# Side-chain swaps in a minibinder against a DUF2787 domain-containing protein

The target is a DUF2787 domain-containing protein from Alteromonadales.

Target sequence: MTIQINTEGLSVPVSKSFVGLLTSSLMKNNAIIDGVDEPNQSDVTANVNSITFNFRSPDYSAENGGYYPVEINIERQGDTWQLCYITDFAYVGSGYFTELAKNTDFDFTHDEFQSVLGIDRLSEAAEFYLIWEANFLEYAVNFEVFELSITHHD

Starting binder: MSSKKEKKKKLKLKLLTFIYSFKLKLLKAMNESYKDGKITKEDVKEFIKEFLKNNEKLRQEFKETGDFDKVIEKMESVYEDVLKPFNKKIKK

Folding the sequences together gives this model.
């Protein structure tokens, strides 16, 4: 595993614990892949330019509520990787018309914070991000409520 | 127009921050109780479910009234009622 995620200069205070969760999760995923008898690939991400992390609770549904799913995307930037967005989702609508929609979106690529309240500059959400991230880490690390899926893209 | 819209967005963000800060405080207390074996993961799940349900009602009320102070006062009262069954189990 050689993934290094650069958090310097981000408009909100992404913690080392948050980055550590992503990198350790990717390392664990790559260890499973390396367990197959493949040609020497010192980095299974060599041809990958984008990685998406999906944290989902199997108990979350429109009927039952629960823990909002979270999606994080990172993209290759030379020898390092950059955060593109951190987004959680919630069901909206009712009956046959429920759908999963963006609820809170920290968009580093466009420097925007989006919520049900509208769109603002990402830096305006720095205090909220700190608290949002801490809540997420309690769920993901301490209560282990999520199942993680990692998707690689070109 | 933009000044009024910007002020309203800042008030709404303050409300979200307050709600999540209060939730974080409760989650940390529940984590201590969970690790001590005083409550189960199912207990935490039920508390968060009820908490999130009440949060959505309060957010809708703020969207309709725009009265931040009133919503905060109501939120504190509702959350005391939600917290009451877990009060002796939650480490503060």
């Amino acid at each position: 595993m050689t993934i290094q995620i650069n958090t310097e200069g981000l408009s909100v205070p992404v913690s080392k614990s948050f980055v550590g969760l992503l990198t350790s999760s990717l390392m664990k995923n790559n260890a499973i892949i390396d367990g197959v008898d493949e040609p020497n690939q010192s980095d299974v991400t060599a041809n990958v330019n984008s990685i998406t992390f999906n944290f989902r609770s199997p108990d979350y549904s429109a009927e039952n509520g629960g823990y909002y799913p979270v999606e994080i995307n990172i993209e290759r930037q030379g020898d390092t990787w950059q955060l593109c967005y951190i987004t959680d989702f919630a069901y909206v609508g009712s009956g046959y018309f429920t759908e999963l929609a963006k609820n809170t979106d920290f968009d580093f690529t466009h420097d925007e914070f989006q919520s049900v309240l509208g769109i603002d500059r990402l830096s305006e959400a720095a205090e909220f991000y700190l608290i949002w991230e801490a809540n997420f880490l309690e769920y993901a690390v301490n209560f282990e409520v999520f199942e993680l899926s990692i998707t690689h893209h070109d | 127009m933009s000044s009024k819209k910007e002020k309203k967005k800042k008030l709404k963000l303050k409300l979200l921050t307050f709600i999540y800060s209060f939730k974080l405080k409760l989650l940390k207390a529940m984590n201590e109780s969970y690790k001590d074996g005083k409550i189960t993961k199912e207990d935490v799940k039920e508390f968060i479910k009820e908490f999130l349900k009440n949060n959505e009602k309060l957010r809708q009320e703020f969207k309709e009234t725009g009265d931040f102070d009133k919503v905060i006062e109501k939120m504190e009262s509702v959350y005391e009622d939600v917290l009451k069954p877990f009060n002796k189990k939650i480490k503060k």

All structures and binding outcomes here come from calculation, and none has been measured.

## Step 1: tyrosine 20 to phenylalanine, lysine 41 to methionine, valine 44 to glutamate

Q: Binder Tyr20 touches target Phe128, Ile131, Trp132 and Asn135, Lys41 pairs with target Glu144, and Val44 meets target Phe143. How do these swaps fare?

A: They are predicted to be harmful, so the starting design remains the template, the best so far. Phe20 loses target Trp132, Met41 loses the salt bridge, and Glu44 puts charge against target Phe143's nonpolar ring. Any of these could contribute.

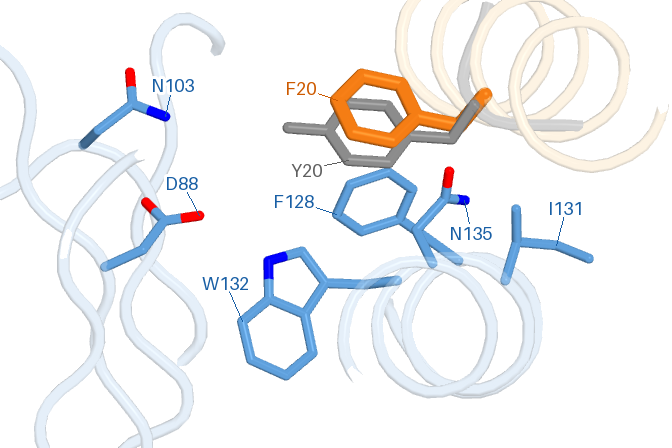
Tyrosine 20 (old, gray) to phenylalanine (new, orange), with target residues including Phe128 and Trp132 in blue. Here and below, any dashes link polar atoms that lie close in one sampled model; the description keeps to bonds found in a majority of the models.

## Step 2: glutamate 6 to threonine, leucine 27 to proline, asparagine 31 to arginine

Q: Binder Glu6 has no steady partner, Leu27 touches target Glu138, Tyr139 and Phe143, and Asn31 meets target Asn142 and Phe143. What happens?

A: The calculation strongly disfavors the set and cannot place the binder reliably. Proline, lacking a backbone amide hydrogen, probably disrupts the binder's first helix.

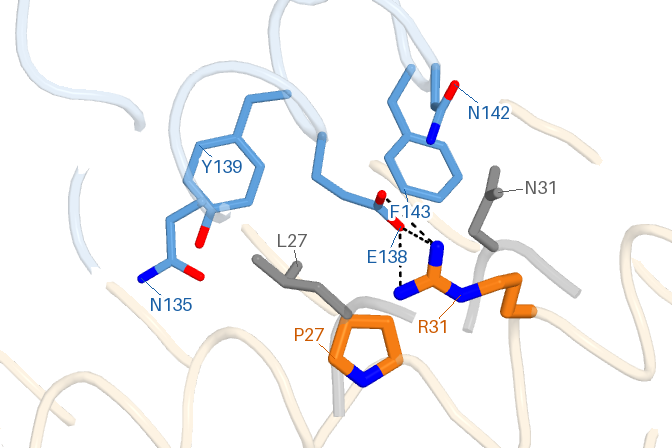
Leucine 27 to proline and asparagine 31 to arginine, with target Glu138 and Phe143.

## Step 3: lysine 9 to methionine, leucine 24 to arginine, leucine 27 to isoleucine

Q: Binder Lys9 hydrogen-bonds to target Ile119's backbone, Leu24 covers target Ala134 and Asn135, and Leu27 meets target Glu138, Tyr139 and Phe143. What is the effect?

A: The swaps are predicted to be harmful. Met9 loses the hydrogen bond, Arg24 keeps only target Ala134, and Ile27 trades target Phe143 for Asn135. Binder Tyr20's backbone bond to target Asn135 also disappears, suggesting a poorly seated helix.

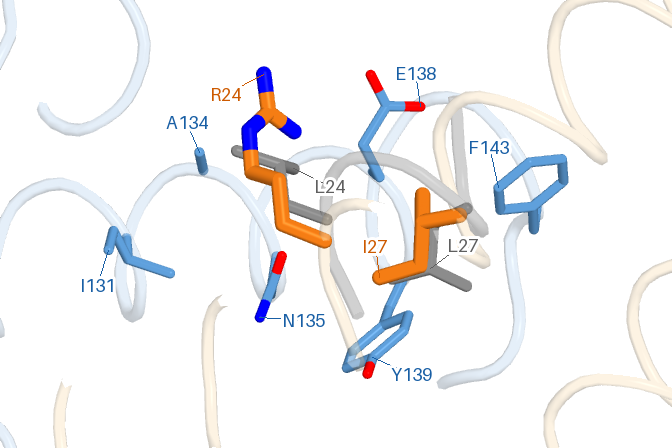
Leucine 27 to isoleucine and leucine 24 to arginine, with target Ala134 and Asn135.

## Step 4: lysine 12 to arginine, leucine 24 to methionine, lysine 28 to tyrosine

Q: Binder Lys12 touches target Leu117, Leu24 covers target Ala134 and Asn135, and Lys28 grazes target Glu138. What follows?

A: The set is strongly disfavored, and no dependable binding arrangement emerges. The contacts do not explain so large an effect.

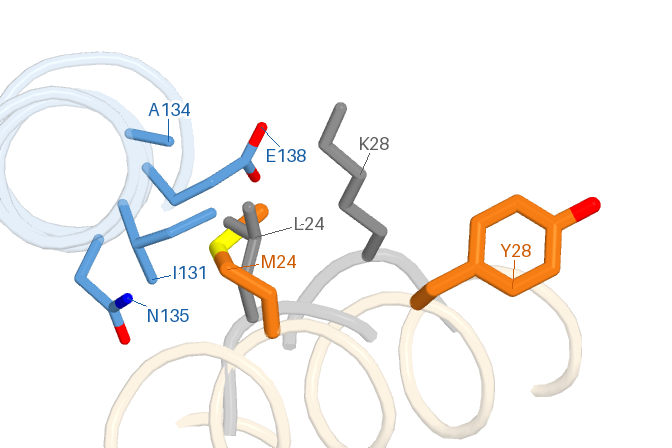
Leucine 24 to methionine and lysine 28 to tyrosine, with target Ala134 and Glu138.

## Step 5: threonine 17 to tyrosine, lysine 35 to glutamine, isoleucine 48 to serine

Q: Binder Thr17 touches target Glu127 and Phe128, Lys35 brushes target Asn142, and Ile48 lies against target Tyr67 and Tyr139. How does the calculation respond?

A: It disfavors the swaps. Tyr17 trades target Phe128 for Ile131, Gln35 has no steady partner, and Ser48 hydrogen-bonds to target Tyr67 but loses Tyr139. Lost aromatic contact may outweigh the polar gains.

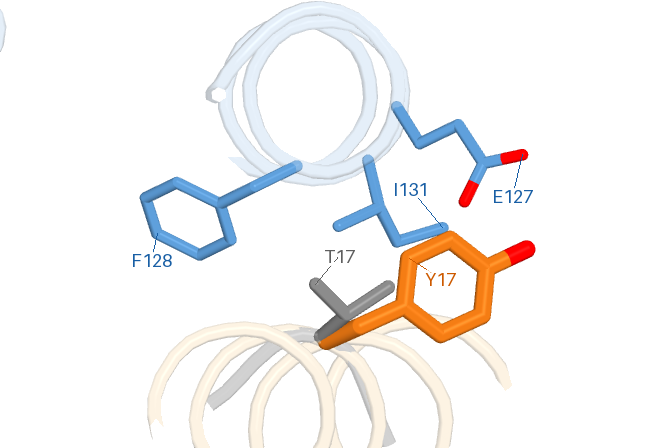
Threonine 17 to tyrosine, with target Glu127, Phe128 and Ile131.

## Step 6: asparagine 31 to arginine, lysine 45 to arginine, lysine 63 to isoleucine

Q: Binder Asn31 touches target Asn142 and Phe143, Lys45 pairs with target Asp59 and touches Tyr67, and Lys63 lacks steady contact. What results?

A: The set is predicted to be helpful and becomes the template. Arg31 keeps its neighbors and adds a salt bridge to target Glu138, a plausible source of the gain. Arg45 leaves target Asp59 for hydrogen bonds to target Gly65 and Tyr67, while Ile63 stays unengaged.

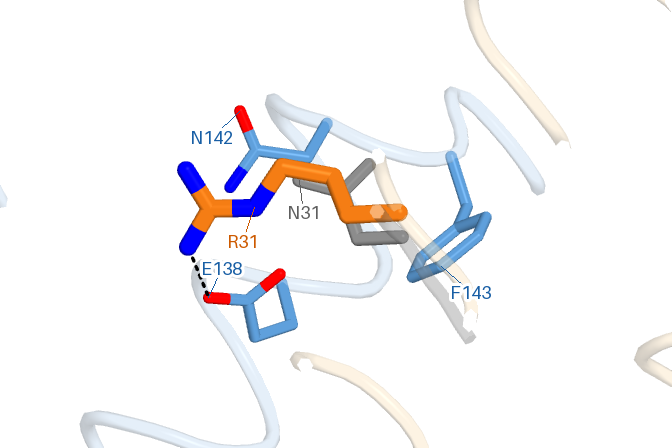
Asparagine 31 to arginine, with target Glu138, Asn142 and Phe143.

## Step 7: threonine 17 to valine, leucine 27 to threonine, leucine 52 to threonine

Q: Binder Thr17 touches target Glu127 and Phe128, Leu27 meets target Glu138, Tyr139 and Phe143, and Leu52 has no lasting contact. How does this variant compare?

A: The calculation favors it, and all three swaps join the template. Val17 keeps the same partners, Thr27 hydrogen-bonds to target Tyr139, and Thr52 reaches target Tyr68. Threonine, both polar and nonpolar, may suit these tyrosines, though no swap is isolated.

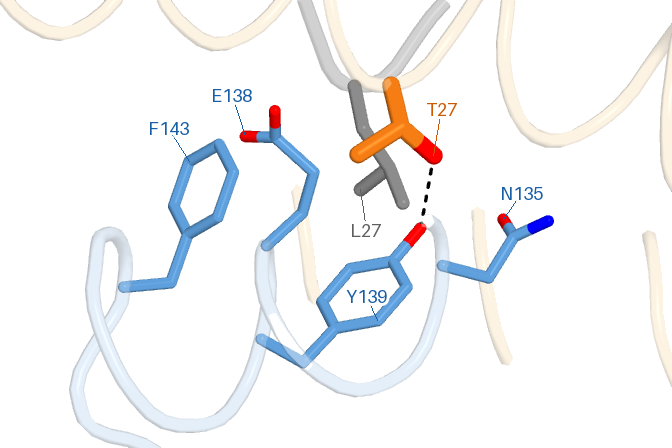
Leucine 27 to threonine, with target Glu138 and Tyr139.

## Step 8: lysine 9 to tyrosine, lysine 12 to isoleucine, isoleucine 48 to glutamate

Q: Binder Lys9 grazes target Ile119 and Asp120, Lys12 hydrogen-bonds to target Leu117's backbone, and Ile48 touches target Gly66, Tyr67 and Tyr139. What is predicted?

A: The swaps are predicted to be harmless but bring no clear gain, so the template stays. Tyr9 spreads along target Leu117 to Asp120, Ile12 loses the backbone bond, and Glu48 replaces binder Thr27 in hydrogen-bonding to target Tyr139. Gains and losses may cancel.

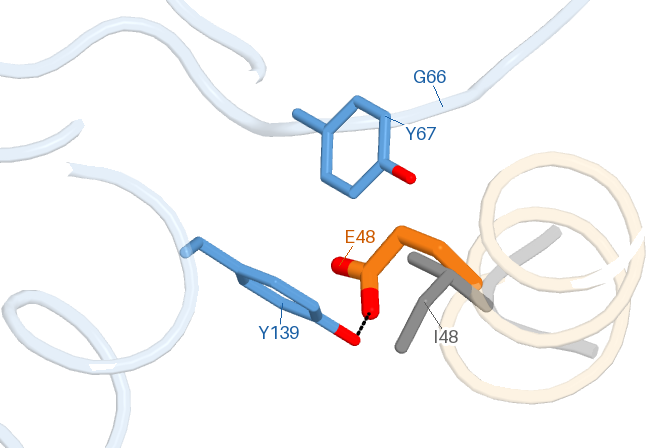
Isoleucine 48 to glutamate, with target Gly66, Tyr67 and Tyr139.

## Step 9: leucine 13 to isoleucine, leucine 24 to glutamine, arginine 59 to asparagine

Q: Binder Leu13 touches target Phe113, Glu124 and Ala125, Leu24 covers target Ala134 and Asn135, and Arg59 hydrogen-bonds to target Asn103 and touches Val116. What happens?

A: The predicted effect is about neutral, and the template stays. Ile13 now meets target Asp120 and Glu124, Gln24 target Ile131, and Asn59 target Val116 and Leu117. These contacts apparently compensate for those lost.

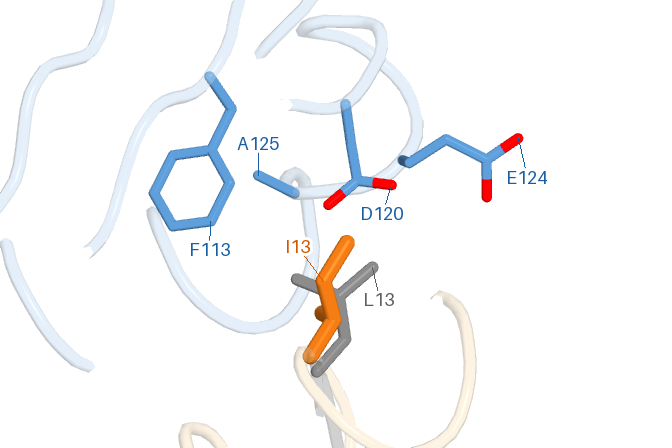
Leucine 13 to isoleucine, with target Phe113, Asp120 and Glu124.

## Step 10: tyrosine 20 to asparagine, serine 21 to aspartate, threonine 27 to glutamine

Q: Binder Tyr20 sits among target Phe128, Ile131 and Trp132, Ser21 brushes target Ile131, and Thr27 touches target Glu138 and hydrogen-bonds to Tyr139. How do the replacements fare?

A: They are predicted to be very harmful. Asn20 loses target Ile131 and Trp132, Asp21 gains nothing, and Gln27 hydrogen-bonds to target Asn135 instead. Removing the ring probably leaves a hydrophobic patch underfilled.

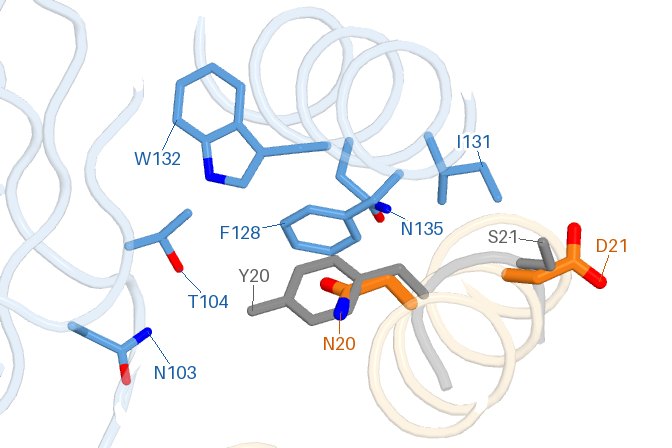
Tyrosine 20 to asparagine and serine 21 to aspartate, with target Ile131 and Trp132.

## Step 11: tyrosine 20 to asparagine, leucine 24 to aspartate, arginine 31 to glutamate

Q: Binder Tyr20 occupies that same patch, Leu24 covers target Ala134 and Asn135, and Arg31 pairs with target Glu138. What follows?

A: The calculation strongly disfavors this variant and finds no trustworthy placement. Besides the missing ring, new negative charges probably repel the acidic target, especially its Glu138.

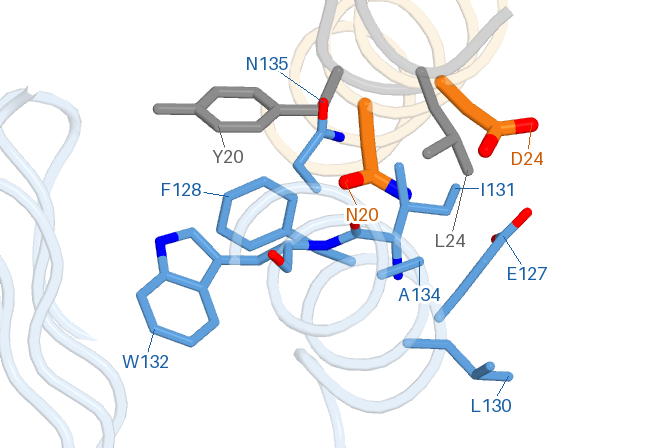
Tyrosine 20 to asparagine and leucine 24 to aspartate, overlaid on the template's pose, with target Phe128 and Ala134.

## Step 12: lysine 12 to asparagine, tyrosine 34 to tryptophan, glutamate 56 to histidine

Q: Binder Lys12 hydrogen-bonds to target Leu117's backbone, Tyr34 touches target Phe143, and Glu56 hydrogen-bonds to target Tyr68. What is the effect?

A: The swaps are predicted to be helpful and enter the template. Each keeps its partner, though Asn12 loses the hydrogen bond, and binder Lys8 and Lys9 now reach target Leu117. Tryptophan's broader ring may help, but the contacts offer no clear explanation.

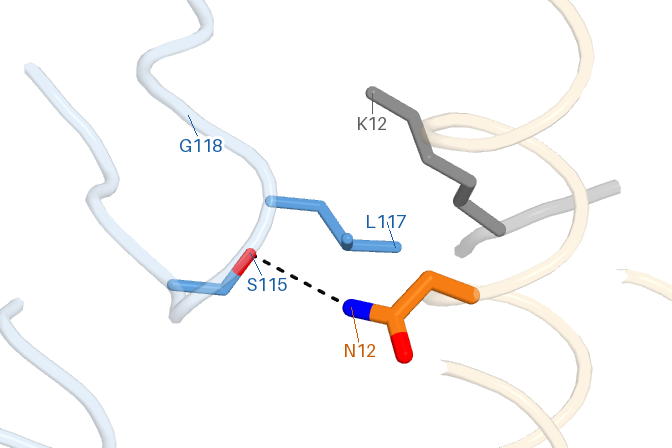
Lysine 12 to asparagine, with target Ser115, Leu117 and Gly118.

## Step 13: threonine 52 to leucine, arginine 59 to glutamine, phenylalanine 62 to tyrosine

Q: Binder Thr52 touches target Tyr68, Arg59 hydrogen-bonds to target Asn103, and Phe62 skims target Leu117. How does the calculation respond?

A: It disfavors the set. Leu52 shifts to target Gly66 and Tyr67, while Gln59 and Tyr62 lack steady partners. Since step 9 tolerates replacing Arg59, undoing Thr52 may matter more.

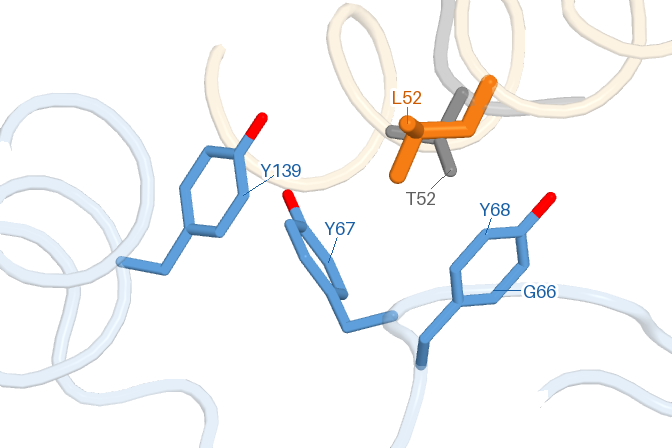
Threonine 52 to leucine, with target Gly66, Tyr67 and Tyr68.

## Step 14: lysine 10 to aspartate, leucine 16 to lysine, valine 44 to proline

Q: Binder Lys10 grazes target Glu124, Leu16 rests on target Phe128, and Val44 on target Phe143. What results?

A: The set is predicted to be very harmful. Asp10 faces like-charged target Asp120. Lys16 hydrogen-bonds to target Asn103 and Thr104 but brings charge against Phe128. Pro44 keeps its contact yet may distort the second helix, where binder Lys41 loses its salt bridge.

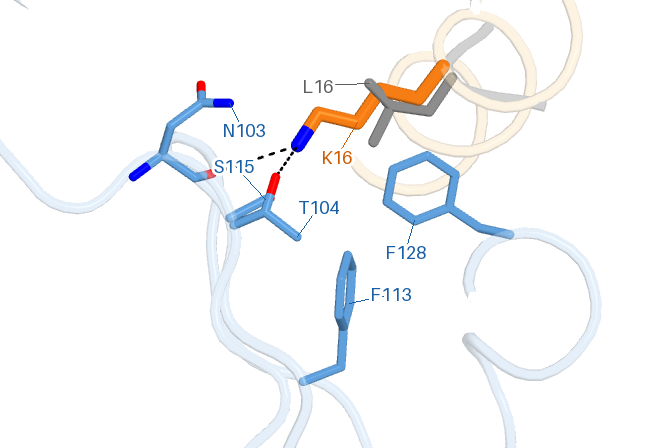
Leucine 16 to lysine, with target Asn103, Thr104 and Phe128.

## Step 15: glutamate 6 to leucine, lysine 41 to glutamate, lysine 49 to arginine

Q: Binder Glu6 lies near target Asp120, while Lys41 and Lys49 form salt bridges with target Glu144 and Asp59, respectively. What is predicted?

A: The swaps are disfavored. Leu6 removes a like-charge pairing, but Glu41 and Arg49 only brush the target. Losing their salt bridges probably outweighs that relief.

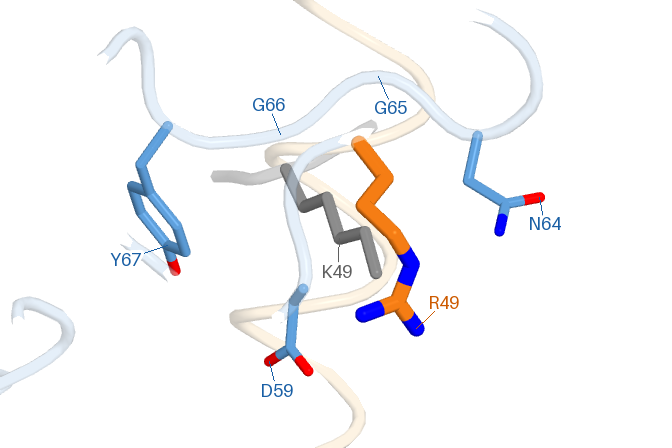
Lysine 49 to arginine, with target Asp59, Gly66 and Tyr67.

## Step 16: lysine 9 to tryptophan, tyrosine 20 to glutamine, histidine 56 to valine

Q: Binder Lys9 bonds with target Ile119 and Asp120, Tyr20 touches target Phe128, Ile131, Trp132 and Asn135, and His56 hydrogen-bonds to target Tyr68. How does this variant compare?

A: The calculation strongly disfavors it. Trp9 touches only target Gly118, Val56 disengages, and Gln20 adds a hydrogen bond to target Asn135 but loses Trp132. Every set replacing binder Tyr20 is disfavored, suggesting that its reach to target Trp132 matters.

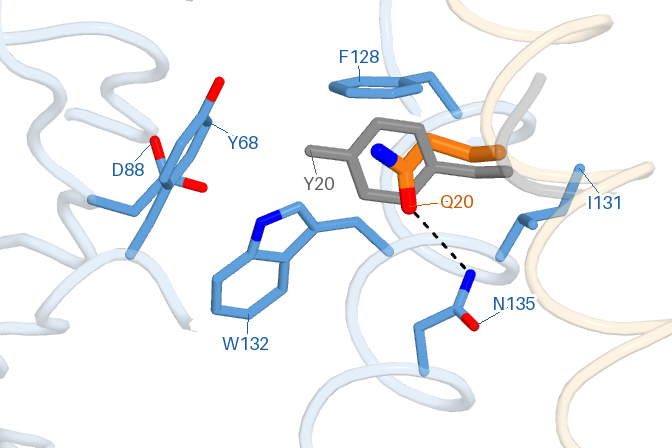
Tyrosine 20 to glutamine, with target Phe128, Trp132 and Asn135.

## The final design and what the target wants

The best design comes from step 12, carries the swaps of steps 6, 7 and 12, and is strongly favored over the start by the calculation.

Final binder: MSSKKEKKKKLNLKLLVFIYSFKLKLTKAMRESWKDGKITKEDVREFIKEFTKNNHKLRQEFIETGDFDKVIEKMESVYEDVLKPFNKKIKK

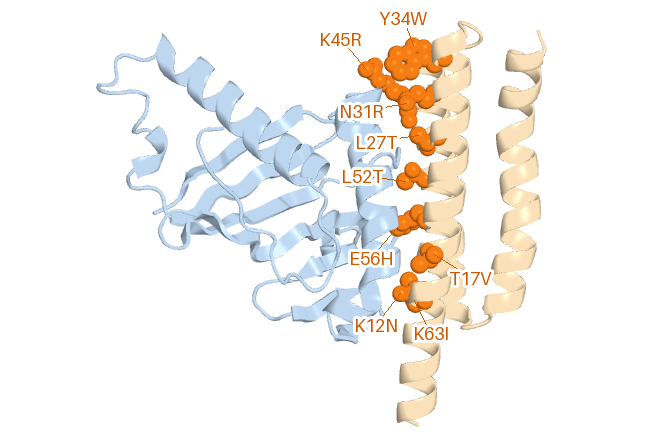
The final complex, with the target pale blue, the binder pale orange and the changed side chains as orange spheres.

Because swaps always come in groups, individual preferences are inferences. On the binder's first helix, the predictions favor tyrosine at 20 against target Phe128, Ile131 and Trp132, supported by aliphatic side chains at 13, 16, 17 and 24, although one neutral set includes glutamine at 24. They also favor threonine at 27, arginine at 31 facing target Glu138, and a large aromatic at 34 against target Phe143.

On the second helix, they favor lysines at 41 and 49 facing target Glu144 and Asp59, valine at 44, and a side chain at 48 long enough to reach target Tyr139. Threonine at 52 and a hydrogen-bonding residue at 56 appear to suit target Tyr68.

The predictions argue against replacing binder Tyr20, putting proline in either helix, placing charge at binder positions 16 or 44 beside the target's phenylalanines, and adding acidic side chains opposite its carboxylates.